A nanobody against a Cytophagales carboxypeptidase regulatory-like domain-containing protein

This site asks a binder to cover aromatic and aliphatic side chains spread over strands and loops, while also accommodating nearby positive charges and backbone groups that need hydrogen-bond partners. The target is a carboxypeptidase regulatory-like domain-containing protein from Cytophagales, possibly a single domain of it, and the binder is a nanobody. All structures here are generated by modelling, and all effects on binding are computed from them rather than measured.

Target sequence: MFKKVIYTLVALLGFTLCTQAQTAPQSIITGKITDENGTAIKAKIRLIDVAENKVIGEVNETTPSKEHHFEFKGNYQEGKYLMYVSAAGYMFYSTYIALDYSEKTPKILNIRLKKLK

Starting nanobody: QVQLVESGGGLVQAGGSLRLSCAASGFTSRIYFLYWYRQAPGKEREWVAAIESLEGETEYADSVKGRFTISRDNAKNTVYLQMNSLKPEDTAVYYCYVNQGRDYWGQGTQVTVSA

Folding the sequences together gives this model.
Amino acid sequence: MFKKVIYTLVALLGFTLCTQAQTAPQSIITGKITDENGTAIKAKIRLIDVAENKVIGEVNETTPSKEHHFEFKGNYQEGKYLMYVSAAGYMFYSTYIALDYSEKTPKILNIRLKKLK
Amino acid sequence: QVQLVESGGGLVQAGGSLRLSCAASGFTSRIYFLYWYRQAPGKEREWVAAIESLEGETEYADSVKGRFTISRDNAKNTVYLQMNSLKPEDTAVYYCYVNQGRDYWGQGTQVTVSA
């Protein structure tokens, strides 16, 4: 009787541990932000749910690298979003993005910003 | 039929103030970015100020920083340029501009600052 209770508790704990693996956030959108000459720019990026007018993802400052200056990870619902890009001394930029997980991810967006002049 | 209409220009003495308005109509979506540009006779059009509607972030050309203030009335879909401490070199036609799908320019409003 006492030994059965001990085995039951161990089995529940073992079962619980085996089933608690969580999916890591997926890379959904990546890309580069540059000037007109291809030089990397430190930029701020926001991902907006247009229907709800809410920021749902943000990059406060891009980090230049060999492949990606920014990345959005997470479990975003399929639908239309607005990606907004700002950087000091550059024109604001936006583009609509359709997230459709039947398509390949991540979407790659390379953006050239125009100087304010 | 999208329209940007500037108003509030005029003649003012140096050191004076003017407030420009840009009224936007006919847009089917929210305007996220609005810019003020100006063009003096014989010069290229130059950027003056910018505002974005999401977080209220503003930017100014160095020549106007501290003297001009861009602001937005969300209820009226109208953007303002408050111009203080005006100088003769601020004399220009002032345009509002939106880049959202395509380029939209207003007709311009004349600002003349006399010495």

Numbering is sequential along each chain and follows no antibody scheme. Residues belong to the binder unless assigned to the target. At the start, Phe33 and Tyr35 of CDR1 lie against the surface around target Phe92, CDR2 acids pair with target Lys44 and Arg46, and framework Trp47 meets target Leu116 and Lys117. Each round is compared with the template, the best design so far.

Round 1. With valine in place of Ile51 in CDR2, recognition of the target is predicted to continue essentially unaltered. Both side chains only graze target Phe92, so the missing carbon probably has little to contribute. Glu52 loses its packing on target Tyr84 at no evident cost. The template keeps isoleucine.

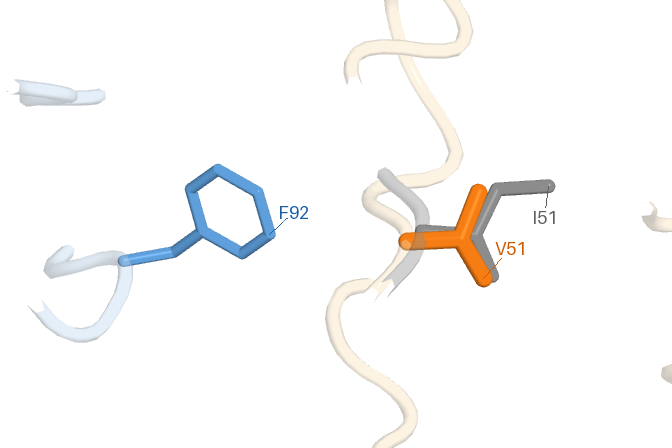
Valine in place of Ile51 beside target Phe92, with the old side chain gray, the new one orange and target residues blue. The close-ups each come from a single predicted structure, whose polar contacts are dashed; the text goes by what most predictions agree on, which may be fewer bonds.

Round 2. What is modelled here is tyrosine in place of Phe33 in CDR1, and it appears to enhance binding. Phenylalanine packs against target Tyr84, Phe92, Tyr93 and Ser94. Tyrosine keeps the first two contacts and hydrogen-bonds to target Ser94, suggesting that a hydroxyl suits the polar edge of this aromatic patch. Tyr33 enters the template.

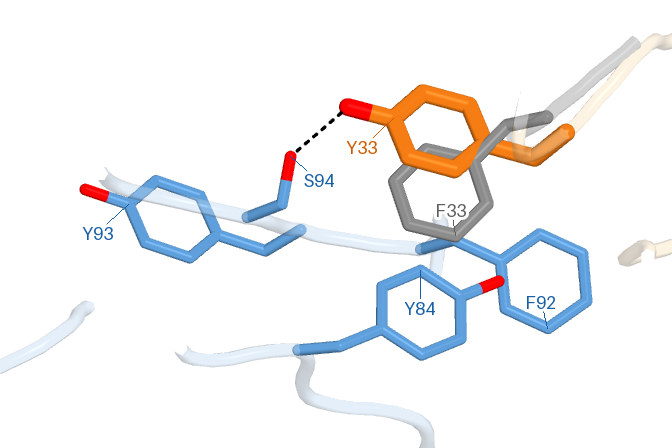
Tyrosine in place of Phe33, with target Tyr84, Phe92, Tyr93 and Ser94.

Round 3. Threonine in place of both Tyr33 and Tyr35 in CDR1 greatly weakens predicted binding. No reliable pose emerges, so new contacts cannot be described. The two rings cover target Tyr84, Met91, Phe92 and Leu116 and supply hydrogen bonds, a reach that short threonines presumably cannot match. The individual costs are unresolved, and both tyrosines stay.

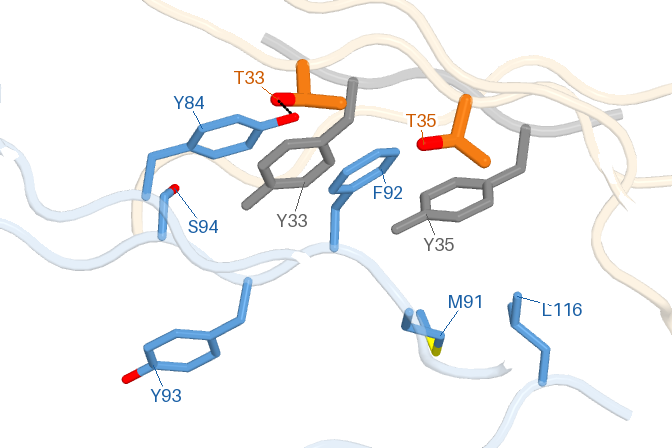
Threonine in place of Tyr33 and Tyr35, with target Tyr84, Met91, Phe92, Tyr93, Ser94 and Leu116.

Round 4. Bottom line on alanine in place of Tyr32 in CDR1: much poorer computed binding. Tyrosine packs against target Leu82 and Tyr84 and hydrogen-bonds to target Asn53. Alanine retains only the contact with target Tyr84, so a methyl group seems too small to span this surface. The template is unchanged.

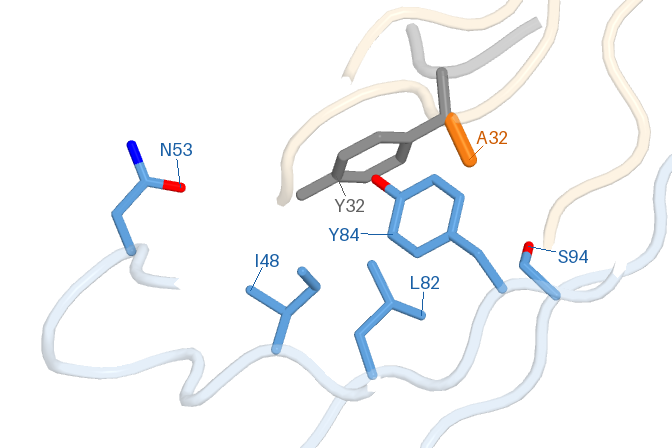
Alanine in place of Tyr32, with target Ile48, Asn53, Leu82, Tyr84 and Ser94.

Round 5. Introduced together, aspartate in place of Glu55 in CDR2 and isoleucine in place of Gly101 in CDR3 greatly improve predicted binding. The shorter acid keeps the salt bridges to target Lys44 and Arg46. Glycine has no stable contact, whereas isoleucine packs against target Thr95 and Tyr96. Tyr33 also gains packing on target Ser94, and Glu59 bonds to the backbone of target Gly89. Added hydrophobic coverage is a plausible explanation, though neither swap is isolated. Both are carried forward.

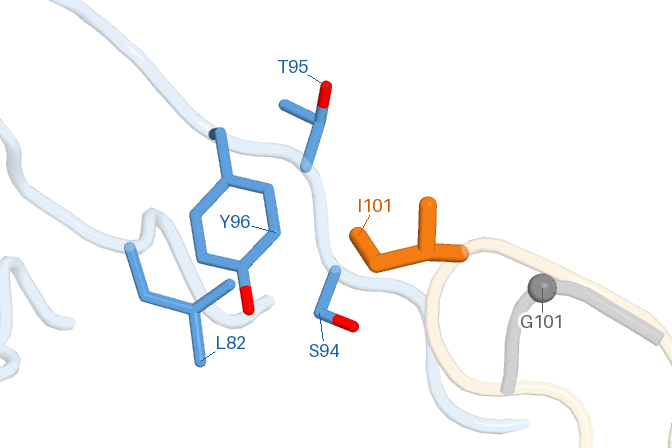
Isoleucine in place of Gly101, with target Leu82, Ser94, Thr95 and Tyr96.

Round 6. Lysine in place of Thr58 and methionine in place of Glu59, both in CDR2, are expected to make the binder less potent than the template. Position 58 has no lasting contact with either residue. Methionine keeps the packing on target Leu116 and adds target Phe92, but gives up the backbone bond to target Gly89. Ile101 also slips off target Thr95. These contacts do not show which swap is costly, and neither is adopted in this round.

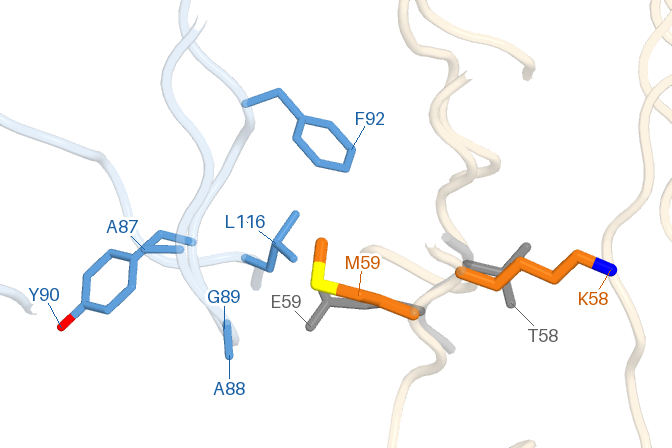
Methionine in place of Glu59 and lysine in place of Thr58, with target Ala87 through Tyr90, Phe92 and Leu116.

Round 7. Should aspartate be put in place of Tyr35 in CDR1 and leucine in place of Ile51 in CDR2, predicted recognition deteriorates sharply. Tyr35 packs against target Met91, Phe92 and Leu116 and bonds to the backbone of target Phe92. Neither new residue holds a contact, the pose shifts, and Tyr33 leaves target Ser94. A small charged group is probably a poor match for this nonpolar patch, although leucine may contribute. The template stands.

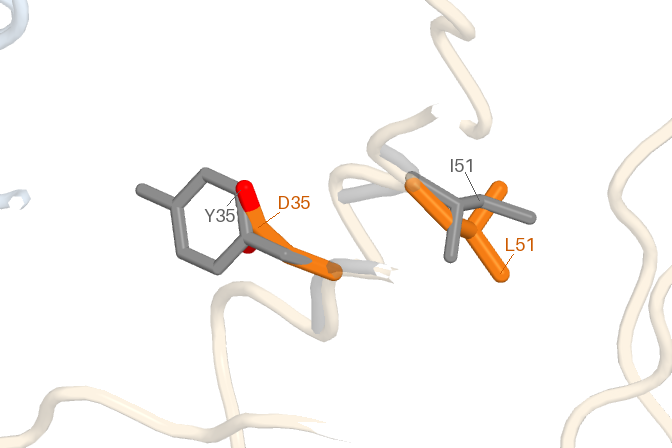
Aspartate in place of Tyr35 and leucine in place of Ile51, with the old binder laid onto the new pose and no target residue near enough to draw.

Round 8. The next model has arginine in place of Tyr33 in CDR1 and phenylalanine in place of Gln100 in CDR3, and the pair appears to impair binding. Arginine stays on target Phe92 and bonds to the backbone of target Tyr90, but abandons target Tyr84 and Ser94. Phenylalanine reaches target Leu82, whereas glutamine only brushes target Ser94. Meanwhile Tyr32 loses target Ile48, Asn53 and Leu82. New contacts, including a salt bridge from Glu52 to target Arg46, apparently fail to compensate. Both swaps are dropped.

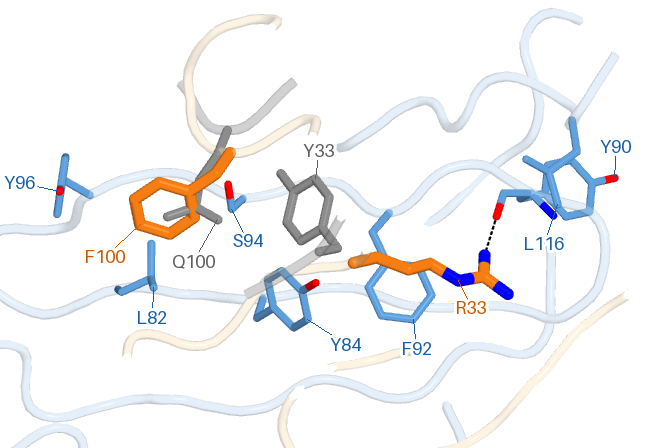
Arginine in place of Tyr33 and phenylalanine in place of Gln100, with target residues including Leu82, Tyr84, Tyr90, Phe92 and Ser94.

Round 9. Leucine in place of Ser53 and methionine in place of Glu59, both in CDR2, strengthen computed binding. Neither residue at position 53 holds a target contact. Methionine trades the backbone bond to target Gly89 for packing across target Ala88, Phe92 and Leu116. Tyr32 and Glu52 gain contact with target Tyr84, while Tyr33 loses its bond to the backbone of target Ser94. Methionine also features in the poorer design of round 6, so any benefit seems to depend on its neighbours. Both swaps join the template.

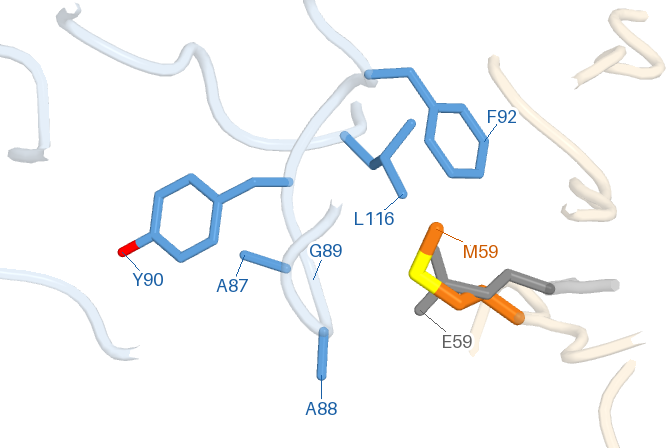
Methionine in place of Glu59, with target Ala87 through Tyr90, Phe92 and Leu116.

Round 10. The result for leucine in place of Tyr32 in CDR1 is poorer predicted binding. Leucine keeps the packing on target Ile48 and Tyr84, but loses target Leu82 and the hydrogen bond to target Asn53. The salt bridge from Glu57 to target Lys44 also goes. Taken with round 4, this suggests that hydrophobic bulk helps but falls short of tyrosine's reach. Tyr32 remains.

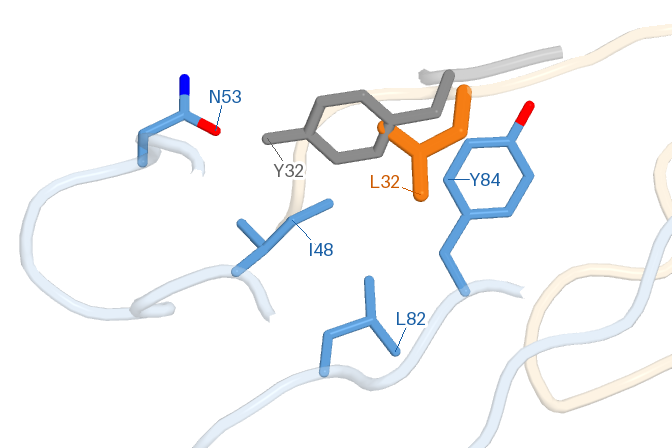
Leucine in place of Tyr32, with target Ile48, Asn53, Leu82 and Tyr84.

Round 11. When introduced into CDR1, lysine in place of Arg30 has little effect on modelled binding. Arginine rests against target Asn53, which lysine hardly reaches. Tyr32 loses its bond to that asparagine, and Gln100 gains packing on target Leu82. The contacts with target Asn53 therefore seem dispensable here, or easily offset. The template keeps arginine.

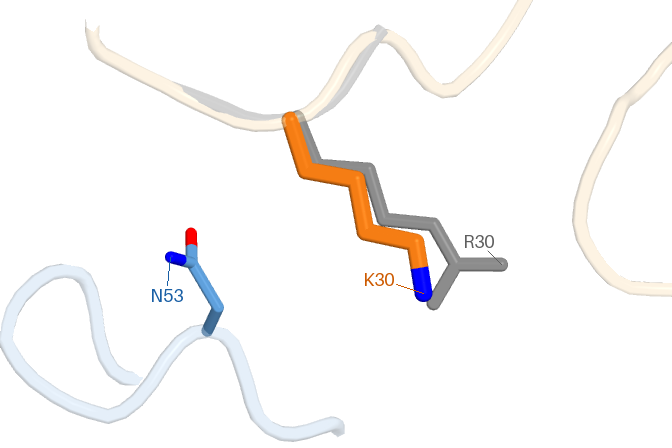
Lysine in place of Arg30, beside target Asn53.

Round 12. Tryptophan in place of Tyr35 in CDR1 and leucine in place of Ile101 in CDR3 are expected to leave the binder far less potent. Tryptophan keeps only target Phe92, losing the backbone bond and the packing on target Met91 and Leu116. Isoleucine in the template spans target Leu82, Ser94, Thr95 and Tyr96, but leucine touches only the last. Trp47 also loses its backbone bond to target Lys117. Both swaps preserve hydrophobic character, so shape probably matters at one or both positions. Neither is kept.

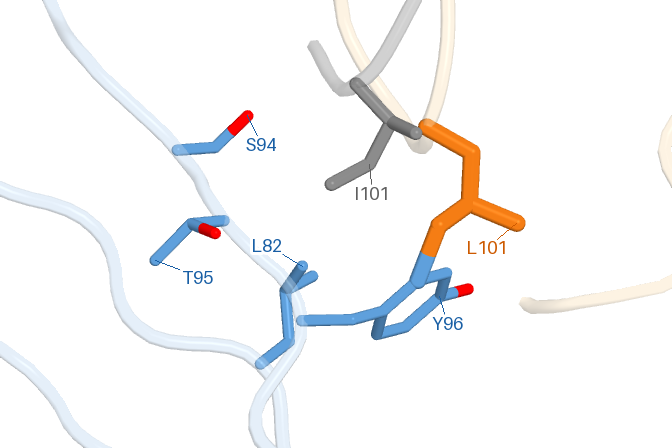
Leucine in place of Ile101, with target Leu82, Ser94, Thr95 and Tyr96.

Round 13. If CDR3 carries leucine in place of Gln100 and valine in place of Ile101, predicted recognition falls steeply. Glutamine's contacts are marginal, but isoleucine provides broad packing and a bond from its backbone to target Ser94. Neither replacement engages the target, and Asn99 loses its bond to the backbone of target Phe92. The loop seems to lose its seat, though the responsible swap is unclear. The template is retained.

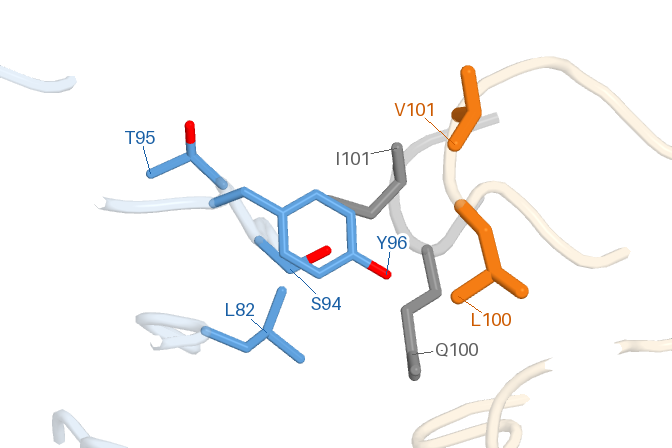
Valine in place of Ile101 and leucine in place of Gln100, with target Leu82, Ser94, Thr95 and Tyr96.

Round 14. Modelled alone, aspartate in place of Asn99 in CDR3 appears to impair binding. Asparagine hydrogen-bonds to the backbone of target Phe92, while aspartate merely skims target Met91. Ile101 also loses target Leu82 and Ser94. An amide can donate a hydrogen bond and a carboxylate cannot, so the swap likely removes a donor that positions the loop. Asn99 stays.

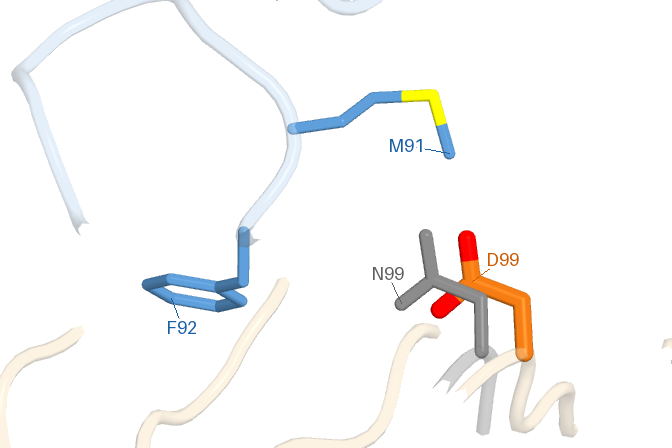
Aspartate in place of Asn99, with target Met91 and Phe92.

Round 15. Proline in place of Asn99 and leucine in place of Ile101, both in CDR3, markedly weaken predicted binding. Neither maintains a contact, so the bond to target Phe92 and the packing around target Thr95 and Tyr96 both vanish. Proline has no donor and restricts the backbone, which may disturb the loop, but leucine could share the cost. Both are discarded.

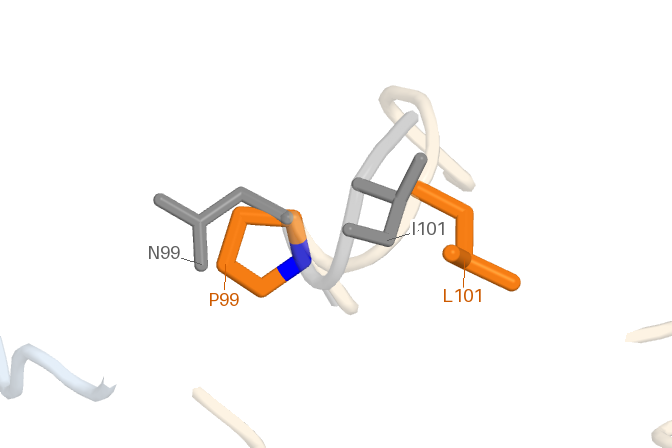
Leucine in place of Ile101 and proline in place of Asn99, with the old binder laid onto the new pose and no target residue near enough to draw.

Round 16. Bottom line on phenylalanine in place of both Tyr33 in CDR1 and Leu54 in CDR2: much poorer computed binding. Phe33 adds packing on target Tyr93 but loses the hydrogen bond to target Ser94, reversing round 2. Phe54 keeps leucine's contacts with target Val55 and Tyr84 but loses target Arg46. Asn99 also releases target Phe92. The missing hydroxyl probably contributes, while the share due to Phe54 is unknown. The template is unchanged.

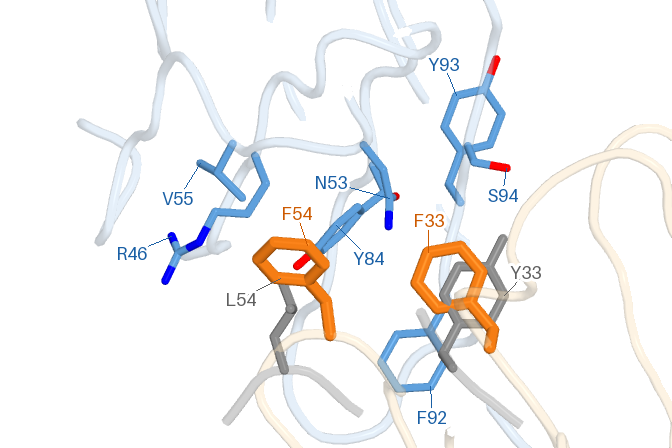
Phenylalanine in place of Tyr33 and Leu54, with target residues including Arg46, Val55, Tyr84, Phe92, Tyr93 and Ser94.

The best design overall is the template from round 9, carrying Tyr33, Leu53, Asp55, Met59 and Ile101. It is predicted to bind far better than the starting nanobody, and its interface is modelled with confidence.

Final nanobody: QVQLVESGGGLVQAGGSLRLSCAASGFTSRIYYLYWYRQAPGKEREWVAAIELLDGETMYADSVKGRFTISRDNAKNTVYLQMNSLKPEDTAVYYCYVNQIRDYWGQGTQVTVSA

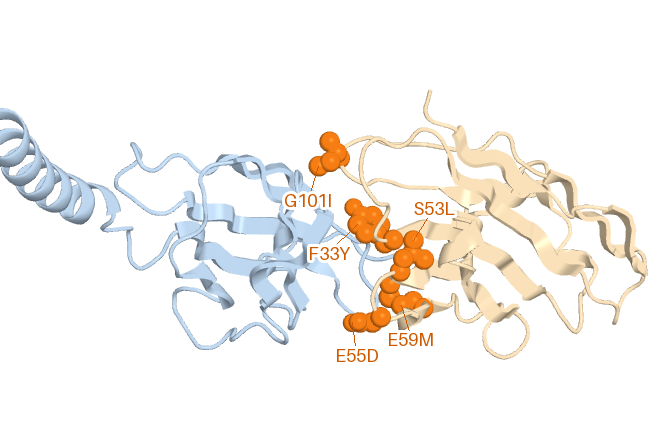
The whole final complex, with the target pale blue, the binder pale orange and side chains that differ from the start as orange spheres.

For this target, the predictions favor tyrosines at binder positions 32, 33 and 35, covering target Leu82, Tyr84, Met91 and Phe92 and bonding to target Ser94 and the Phe92 backbone. In CDR3 they favor a hydrogen-bond donor at 99 and isoleucine at 101, lying against target Thr95 and Tyr96. The best model also has acids at 52, 55 and 57 facing target Lys44 and Arg46, leucine at 54, and Trp47 against target Leu116 and Lys117, although their separate contributions are untested. Methionine at 59 is supported only alongside Leu53, and positions 30 and 51 tolerate the conservative swaps tried alone.

The predictions argue against shrinking Tyr32, removing the hydroxyl of Tyr33 or putting an acid at 99. On the weaker evidence of paired swaps, they also discourage replacing Tyr35, placing a charge at 33, or exchanging Ile101 even for leucine or valine.